Substitutions in a nanobody against a Steinernema autophagy-related protein

The target is an autophagy-related protein from Steinernema: MQRVSVFQWEHSLKERLADAEHILTESSGERVPVVVERVSQSNLQPIIRKNHAIPVHWNFMTFIMFVRKWLRLKPEESLVCIVNETIPSMTTTMGEIYKSHKQEDKFVYFHYCEENVFG

Starting nanobody, numbered sequentially along its chain: QVQLVESGGGLVQAGGSLRLSCAASGFTFSKEAMRWYRQAPGKEREWVAAITSKKGTTYYADSVKGRFTISRDNAKNTVYLQMNSLKPEDTAVYYCNVRIYDDGGFGEDYWGQGTQVTVSA

Predicted complex (target, then binder):
Amino acid sequence: MQRVSVFQWEHSLKERLADAEHILTESSGERVPVVVERVSQSNLQPIIRKNHAIPVHWNFMTFIMFVRKWLRLKPEESLVCIVNETIPSMTTTMGEIYKSHKQEDKFVYFHYCEENVFG
Amino acid sequence: QVQLVESGGGLVQAGGSLRLSCAASGFTFSKEAMRWYRQAPGKEREWVAAITSKKGTTYYADSVKGRFTISRDNAKNTVYLQMNSLKPEDTAVYYCNVRIYDDGGFGEDYWGQGTQVTVSA
């Protein structure tokens, strides 16, 4: 069962498509449209800007490191990022994740939380 | 420093027309999509229209499609909203928007101060 997205609730499909189409065309496919949202049960700080244009060649490890930096997490603090109820391999590229999990609005959706919240 | 300055608002009777302009500075205008939003009294800000930079593809909210036209002039760093067949329901403050992505891919929204459009019955 997919997680509920605040971004999808706040913005119409047409608005989301316009944003995603801009990211894809202006980057000539070198960046993919990504939404990053906190799991509701998490105590981590929310990321205010939910939509991002992420380099297609980043692997998931690199993406995670940027999310940790954005959240200002200490080394002992855990972070899990989930897409479509799964956790990608650290070596999977953002382009591969995008192809596998993009939604009808042409965004891929990540939800983040601490390890103990994930389960 | 990104600046967006809207102009062209005013009072108009229903069925009339207005053309809004948004003068942009502080970024490479030709590389960025431009958007219009509006906010009526007591309502949340709502998206109206968008125009991409490379292809100039336009997108519209259902409530304005067929009546409003977004366009851009990259030589003047200006985006326009031509509003025809105006209705009292179009009464709002109209805002210009640009979203700029940094090297890490994180986007930041910039807004103008807005221009008032009032449509009388």

All structures and binding outcomes here are computed predictions, with no affinity measurements behind them.

Q: What does E108Y in the binder's CDR3 do?

A: Predicted binding is essentially unchanged. The glutamate grazes target R49 and the tyrosine rests against it, but the starting design remains the incumbent, on which the next step builds.

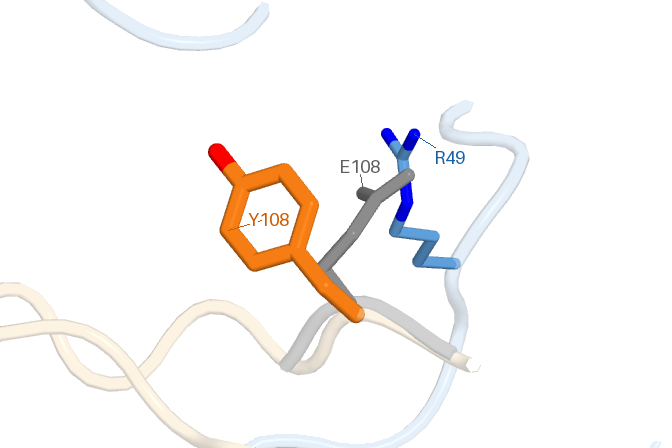
E108Y beside target R49, with the old side chain gray, the new one orange and the target blue. The close-ups each come from a single predicted structure, whose polar contacts are dashed; the text counts only contacts that most of the models share.

Q: What about D103E, also in CDR3?

A: It ranks about the same and is not kept. Both residues hydrogen-bond to target R31 through their backbone, which may explain why side-chain length matters little.

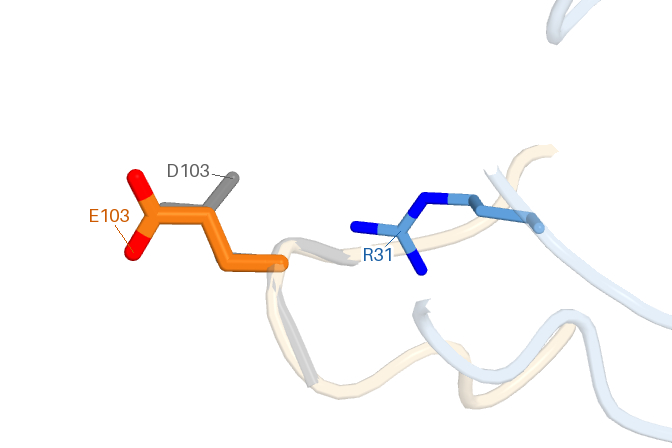
D103E beside target R31.

Q: How does Y59K in CDR2 fare?

A: It ranks far worse. The tyrosine lies against A18 and E21 on a target helix, whereas the lysine variant cannot be placed reliably. A flexible, charged chain seems a poor replacement for the ring.

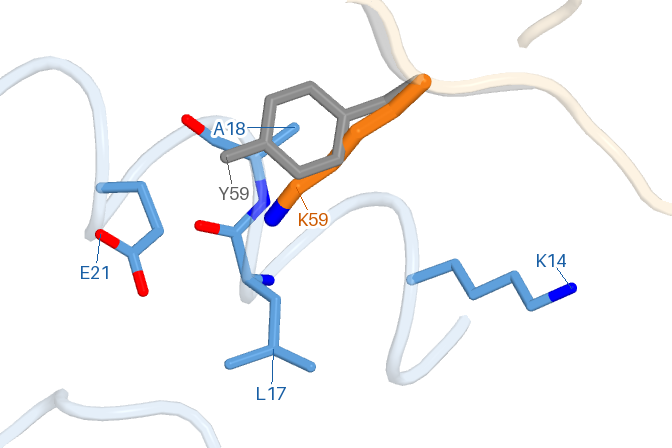
Y59K laid onto the incumbent's pose, with target K14, L17, A18 and E21.

Q: What happens with S53G in CDR2 and G105F in CDR3?

A: The pair underperforms in silico. F105 keeps the backbone bond to target A53 and adds contact with target P55, W58 and F66, while binder A33 and K55 also gain contacts. However, G53 cannot make serine's hydrogen bond to target E26, and binder D103 loses target R31. These losses may outweigh the gains.

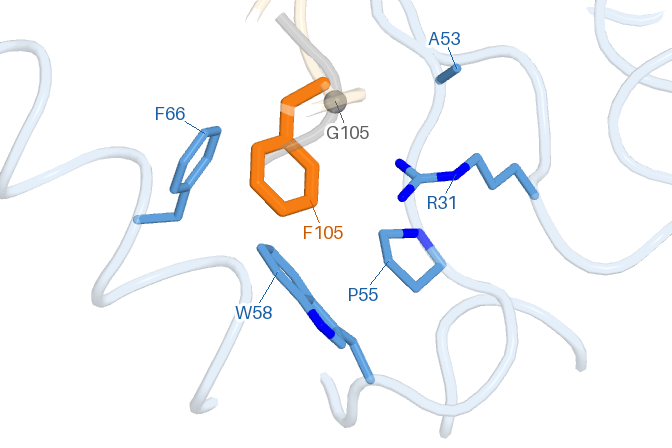
G105F with target R31, A53, P55, W58 and F66.

Q: And A33V in CDR1?

A: Predicted binding is much weaker. Alanine sits against target H22, and with valine no dependable arrangement emerges. Branching right next to the backbone may fit poorly here.

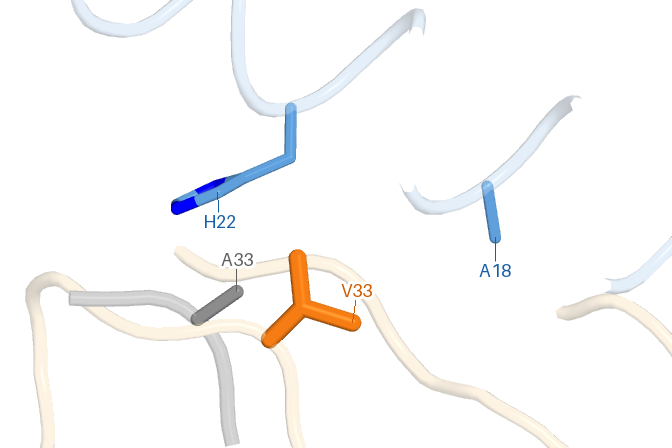
A33V with target A18 and H22.

Q: What comes of combining Y101R and G107Y in CDR3?

A: The variant ranks far worse, and its placement is uncertain. In the incumbent, Y101 nestles against target I23, H52 and A53, and the G107 backbone bonds to target R49. Losing the ring or crowding the glycine site could each be responsible.

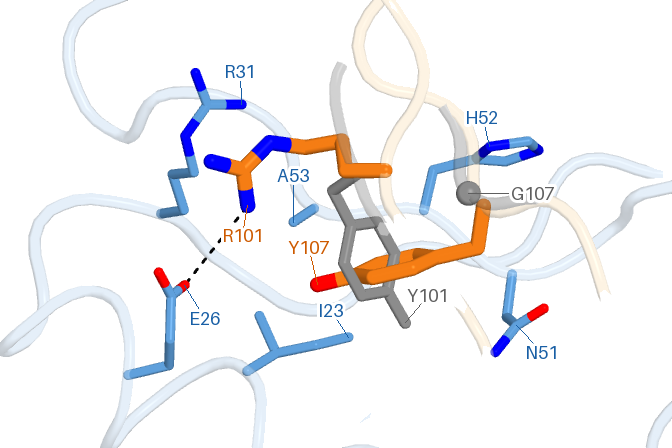
Y101R and G107Y with target residues including I23, H52 and A53.

Q: How do E32H in CDR1 and S53K in CDR2 perform?

A: Predicted binding is sharply reduced. Binder E32 only brushes target H22, while S53 hydrogen-bonds to target E26. The variant has no trustworthy pose. Lysine may be too long despite its complementary charge, though its effect is not isolated.

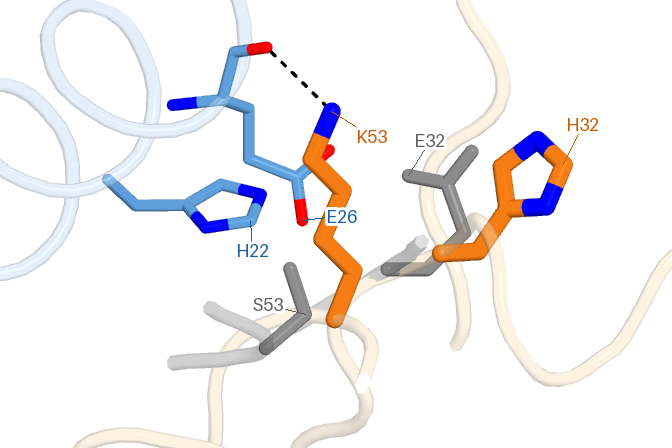
S53K and E32H with target H22 and E26.

Q: What about R35S in CDR1 with G105L in CDR3?

A: This step underperforms badly in silico, with no reliable pose. Serine cannot reproduce the salt bridge from binder R35 to target D19, and leucine adds bulk where G105 pairs with the backbone of target A53. Either could matter.

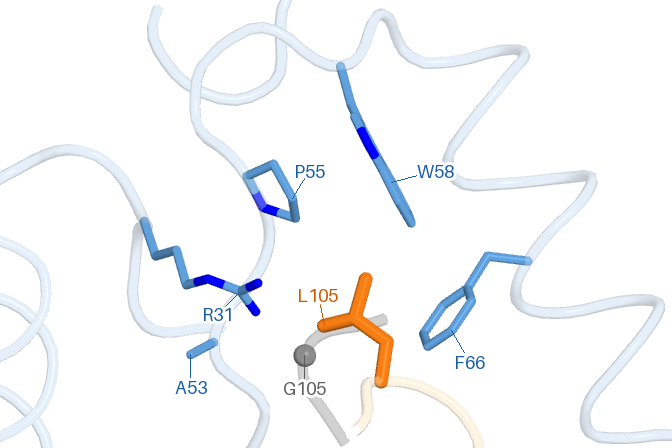
G105L with target R31, A53, P55, W58 and F66.

Q: What does F106Q in CDR3 do?

A: Predicted binding is improved, and this variant becomes the incumbent. Phenylalanine contacts target H52, while glutamine reaches both H52 and W70. A slimmer, flexible polar chain may settle more easily against these rings.

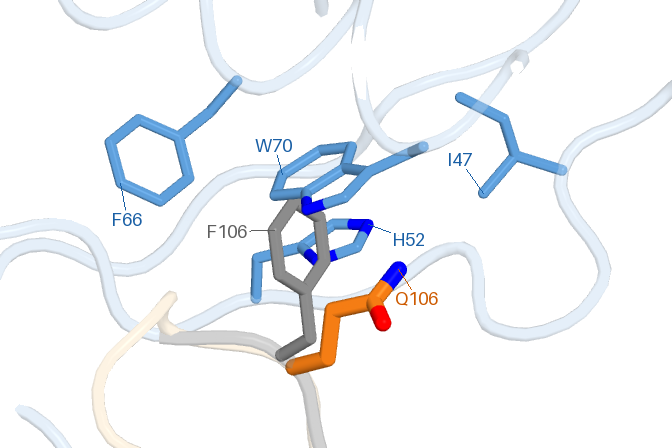
F106Q with target I47, H52, F66 and W70.

Q: How do Y101E and D103T in CDR3 fare?

A: They rank far worse, leaving the binding mode unresolved. The incumbent's Y101 contacts target I23, H52 and A53 and hydrogen-bonds to N51, while binder D103 holds target R31 through its backbone. A charge on tyrosine's partly nonpolar patch is a plausible cause, but threonine may contribute.

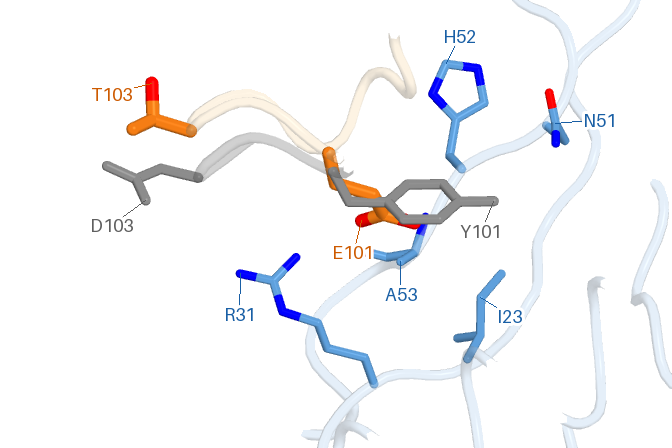
Y101E and D103T laid onto the incumbent's pose, with target I23, R31, N51, H52 and A53.

Q: And Y59E in CDR2?

A: Predicted binding is weaker. Tyrosine covers target L17, A18 and E21, whereas glutamate merely skims target K14. With both charges disfavored here, the ring's broad surface appears to be what counts.

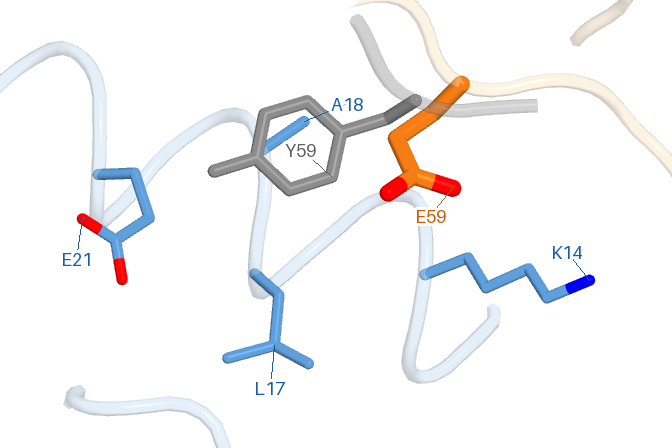
Y59E with target K14, L17, A18 and E21.

Q: What happens when R99K accompanies D103E in CDR3?

A: The pair outperforms the incumbent in silico, and both are kept. Binder position 99 trades a salt bridge with target D19 for contact with N51, while E103 retains the backbone bond to target R31. Binder G107 switches its backbone bond from target R49 to the backbone of N51, perhaps seating the loop better along that strand. D103E was neutral earlier, which points toward R99K, though that substitution is never tested alone.

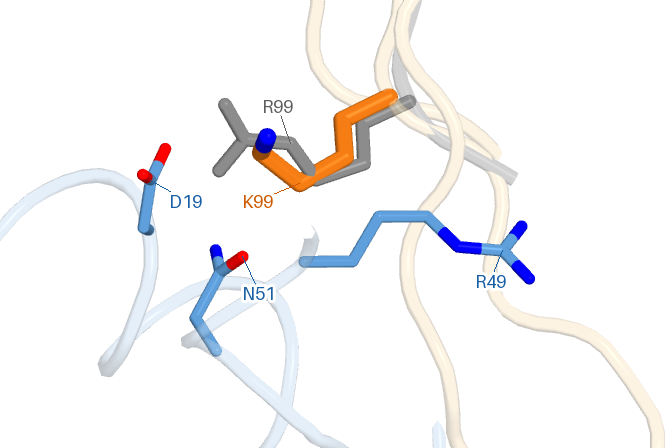
R99K with target D19, R49 and N51.

Q: What does E108Y in CDR3 do on this background?

A: It ranks better and joins the incumbent. Here E108 forms a salt bridge with target R49, and tyrosine replaces it with close side-chain contact. Aromatic rings often suit arginine, and the intervening CDR3 substitutions may explain why a once neutral change now helps.

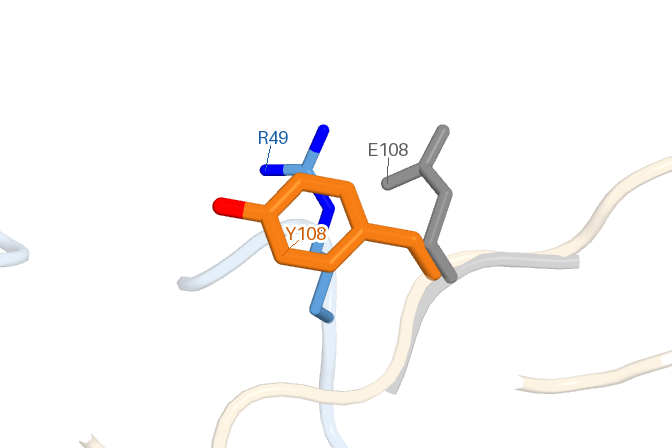
E108Y beside target R49.

Q: What about T52R in CDR2 with Y101S in CDR3?

A: Predicted binding is greatly reduced, with no convincing pose. Binder T52 only grazes target A18 and H22, while Y101 rests on target I23, N51, H52 and A53. Serine probably cannot cover that patch, and arginine may crowd the helix.

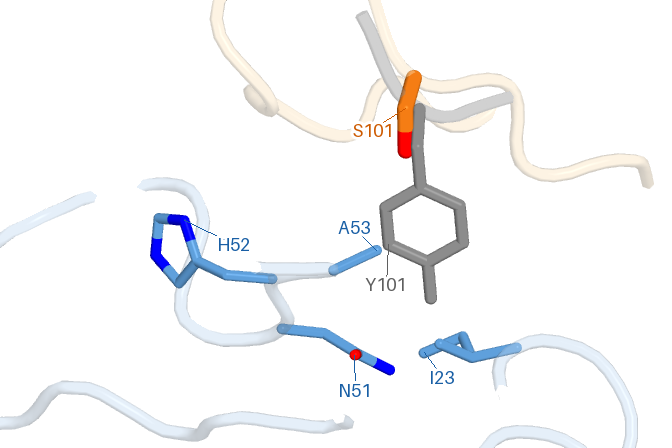
Y101S laid onto the incumbent's pose, with target I23, N51, H52 and A53.

Q: How does Q106W in CDR3 perform?

A: It ranks far worse. Tryptophan keeps target H52 and W70 and adds I47 and F66. Binder K99 gains a hydrogen bond to target N51, but binder Y101 and G107 lose their hold on that residue. The large ring may disturb the loop, consistent with glutamine also outranking phenylalanine.

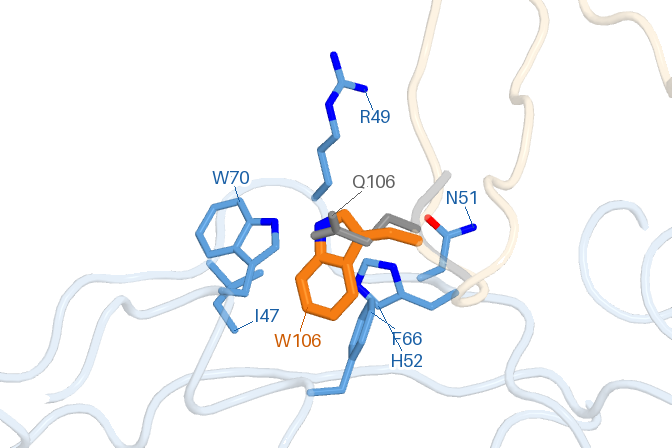
Q106W with target I47, R49, N51, H52, F66 and W70.

Q: What follows from K54R in CDR2?

A: It underperforms in silico. Lysine lies against target E26 and hydrogen-bonds to target S28 and the T25 backbone. Arginine keeps the S28 bond and forms a salt bridge with E26, but only leans on T25. The lost backbone bond may matter more than the added charge pair.

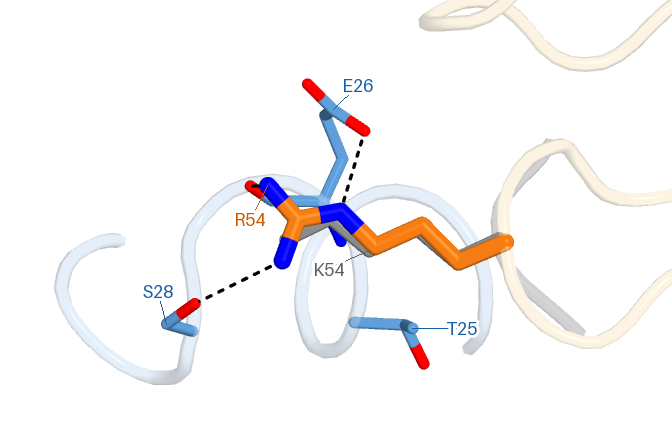
K54R with target T25, E26 and S28.

Q: And E32L in CDR1 with K54N in CDR2?

A: Predicted binding is much weaker. Leucine makes fuller contact with target H22 and reaches E26, and binder D102 gains a backbone bond to target R31. Asparagine, however, only rests against target T25, binder K31 loses target E26, and binder S53 loses its bonds to target H22 and E26. Dismantling this polar network is a likely cost.

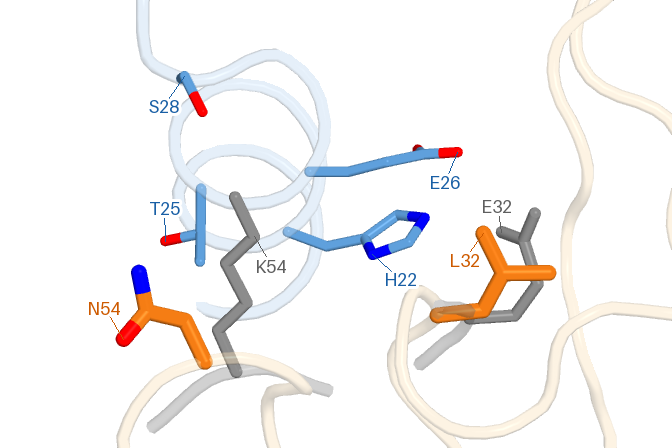
K54N and E32L with target H22, T25, E26 and S28.

Q: What do A33L in CDR1 and K55G in CDR2 do together?

A: Predicted binding is stronger, and both are kept. Leucine extends alanine's contact with target H22 to A18, while neither residue at binder position 55 steadily touches the target. Binder Y59 gains a hydrogen bond to target E21, although binder K31, S53 and K54 lose links to target E26, H22 and T25, respectively. Leucine branches farther out than valine and may fit better, but glycine could also help by relaxing CDR2.

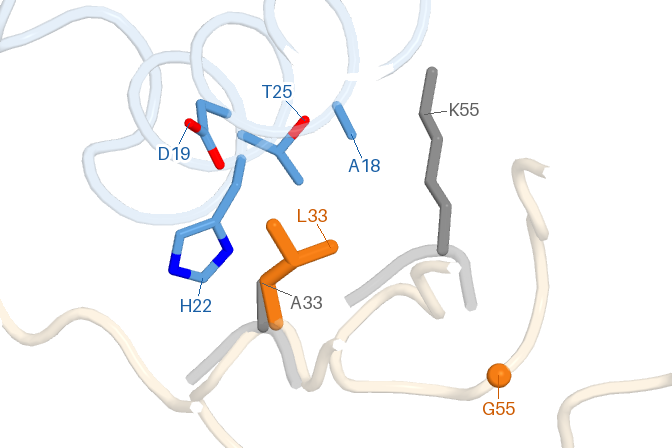
A33L and K55G with target A18, D19, H22 and T25.

Q: Which design ranks best overall?

A: The one carrying A33L, K55G, R99K, D103E, F106Q and E108Y. It ranks far better than the start and has a confidently predicted interface.

Final sequence: QVQLVESGGGLVQAGGSLRLSCAASGFTFSKELMRWYRQAPGKEREWVAAITSKGGTTYYADSVKGRFTISRDNAKNTVYLQMNSLKPEDTAVYYCNVKIYDEGGQGYDYWGQGTQVTVSA

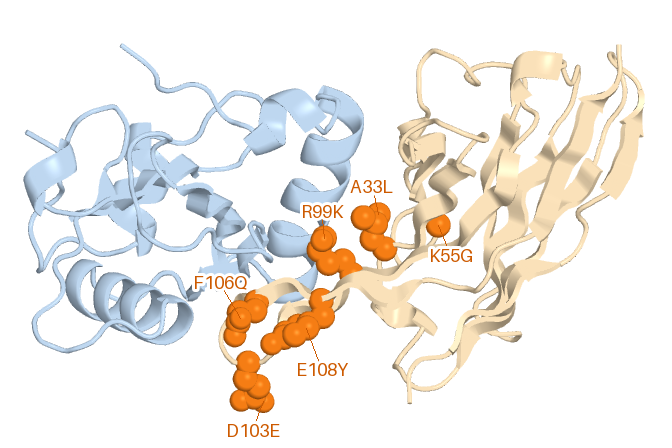
The final complex, with the target pale blue, the binder pale orange and the substituted side chains as orange spheres.

Q: What does this target want from a binder?

A: Along the target's helical face, the predictions favor binder R35 pairing with D19, a small hydrogen-bonding S53 at E26, aromatic Y59 over A18 and E21, and L33, tested only with G55, against A18 and H22. From the binder's framework, Y37 and W47 meet target E15, and D62 pairs with target K14.

Along the target's strands, they favor backbone bonds from binder E103, G105 and G107 to target R31, A53 and N51, respectively. Around these sit binder K99 against target N51, aromatic Y101 over target I23 and N51 to A53, slender Q106 by target H52 and W70, and aromatic Y108 against target R49.

In the binder, the predictions disfavor charge at 59, valine at 33, arginine at 54, tryptophan at 106, and every tested pair that replaces R35, S53 or Y101. Extra nonpolar contact tends not to pay when it costs the CDR3 backbone bonds or the serine's bond to target E26.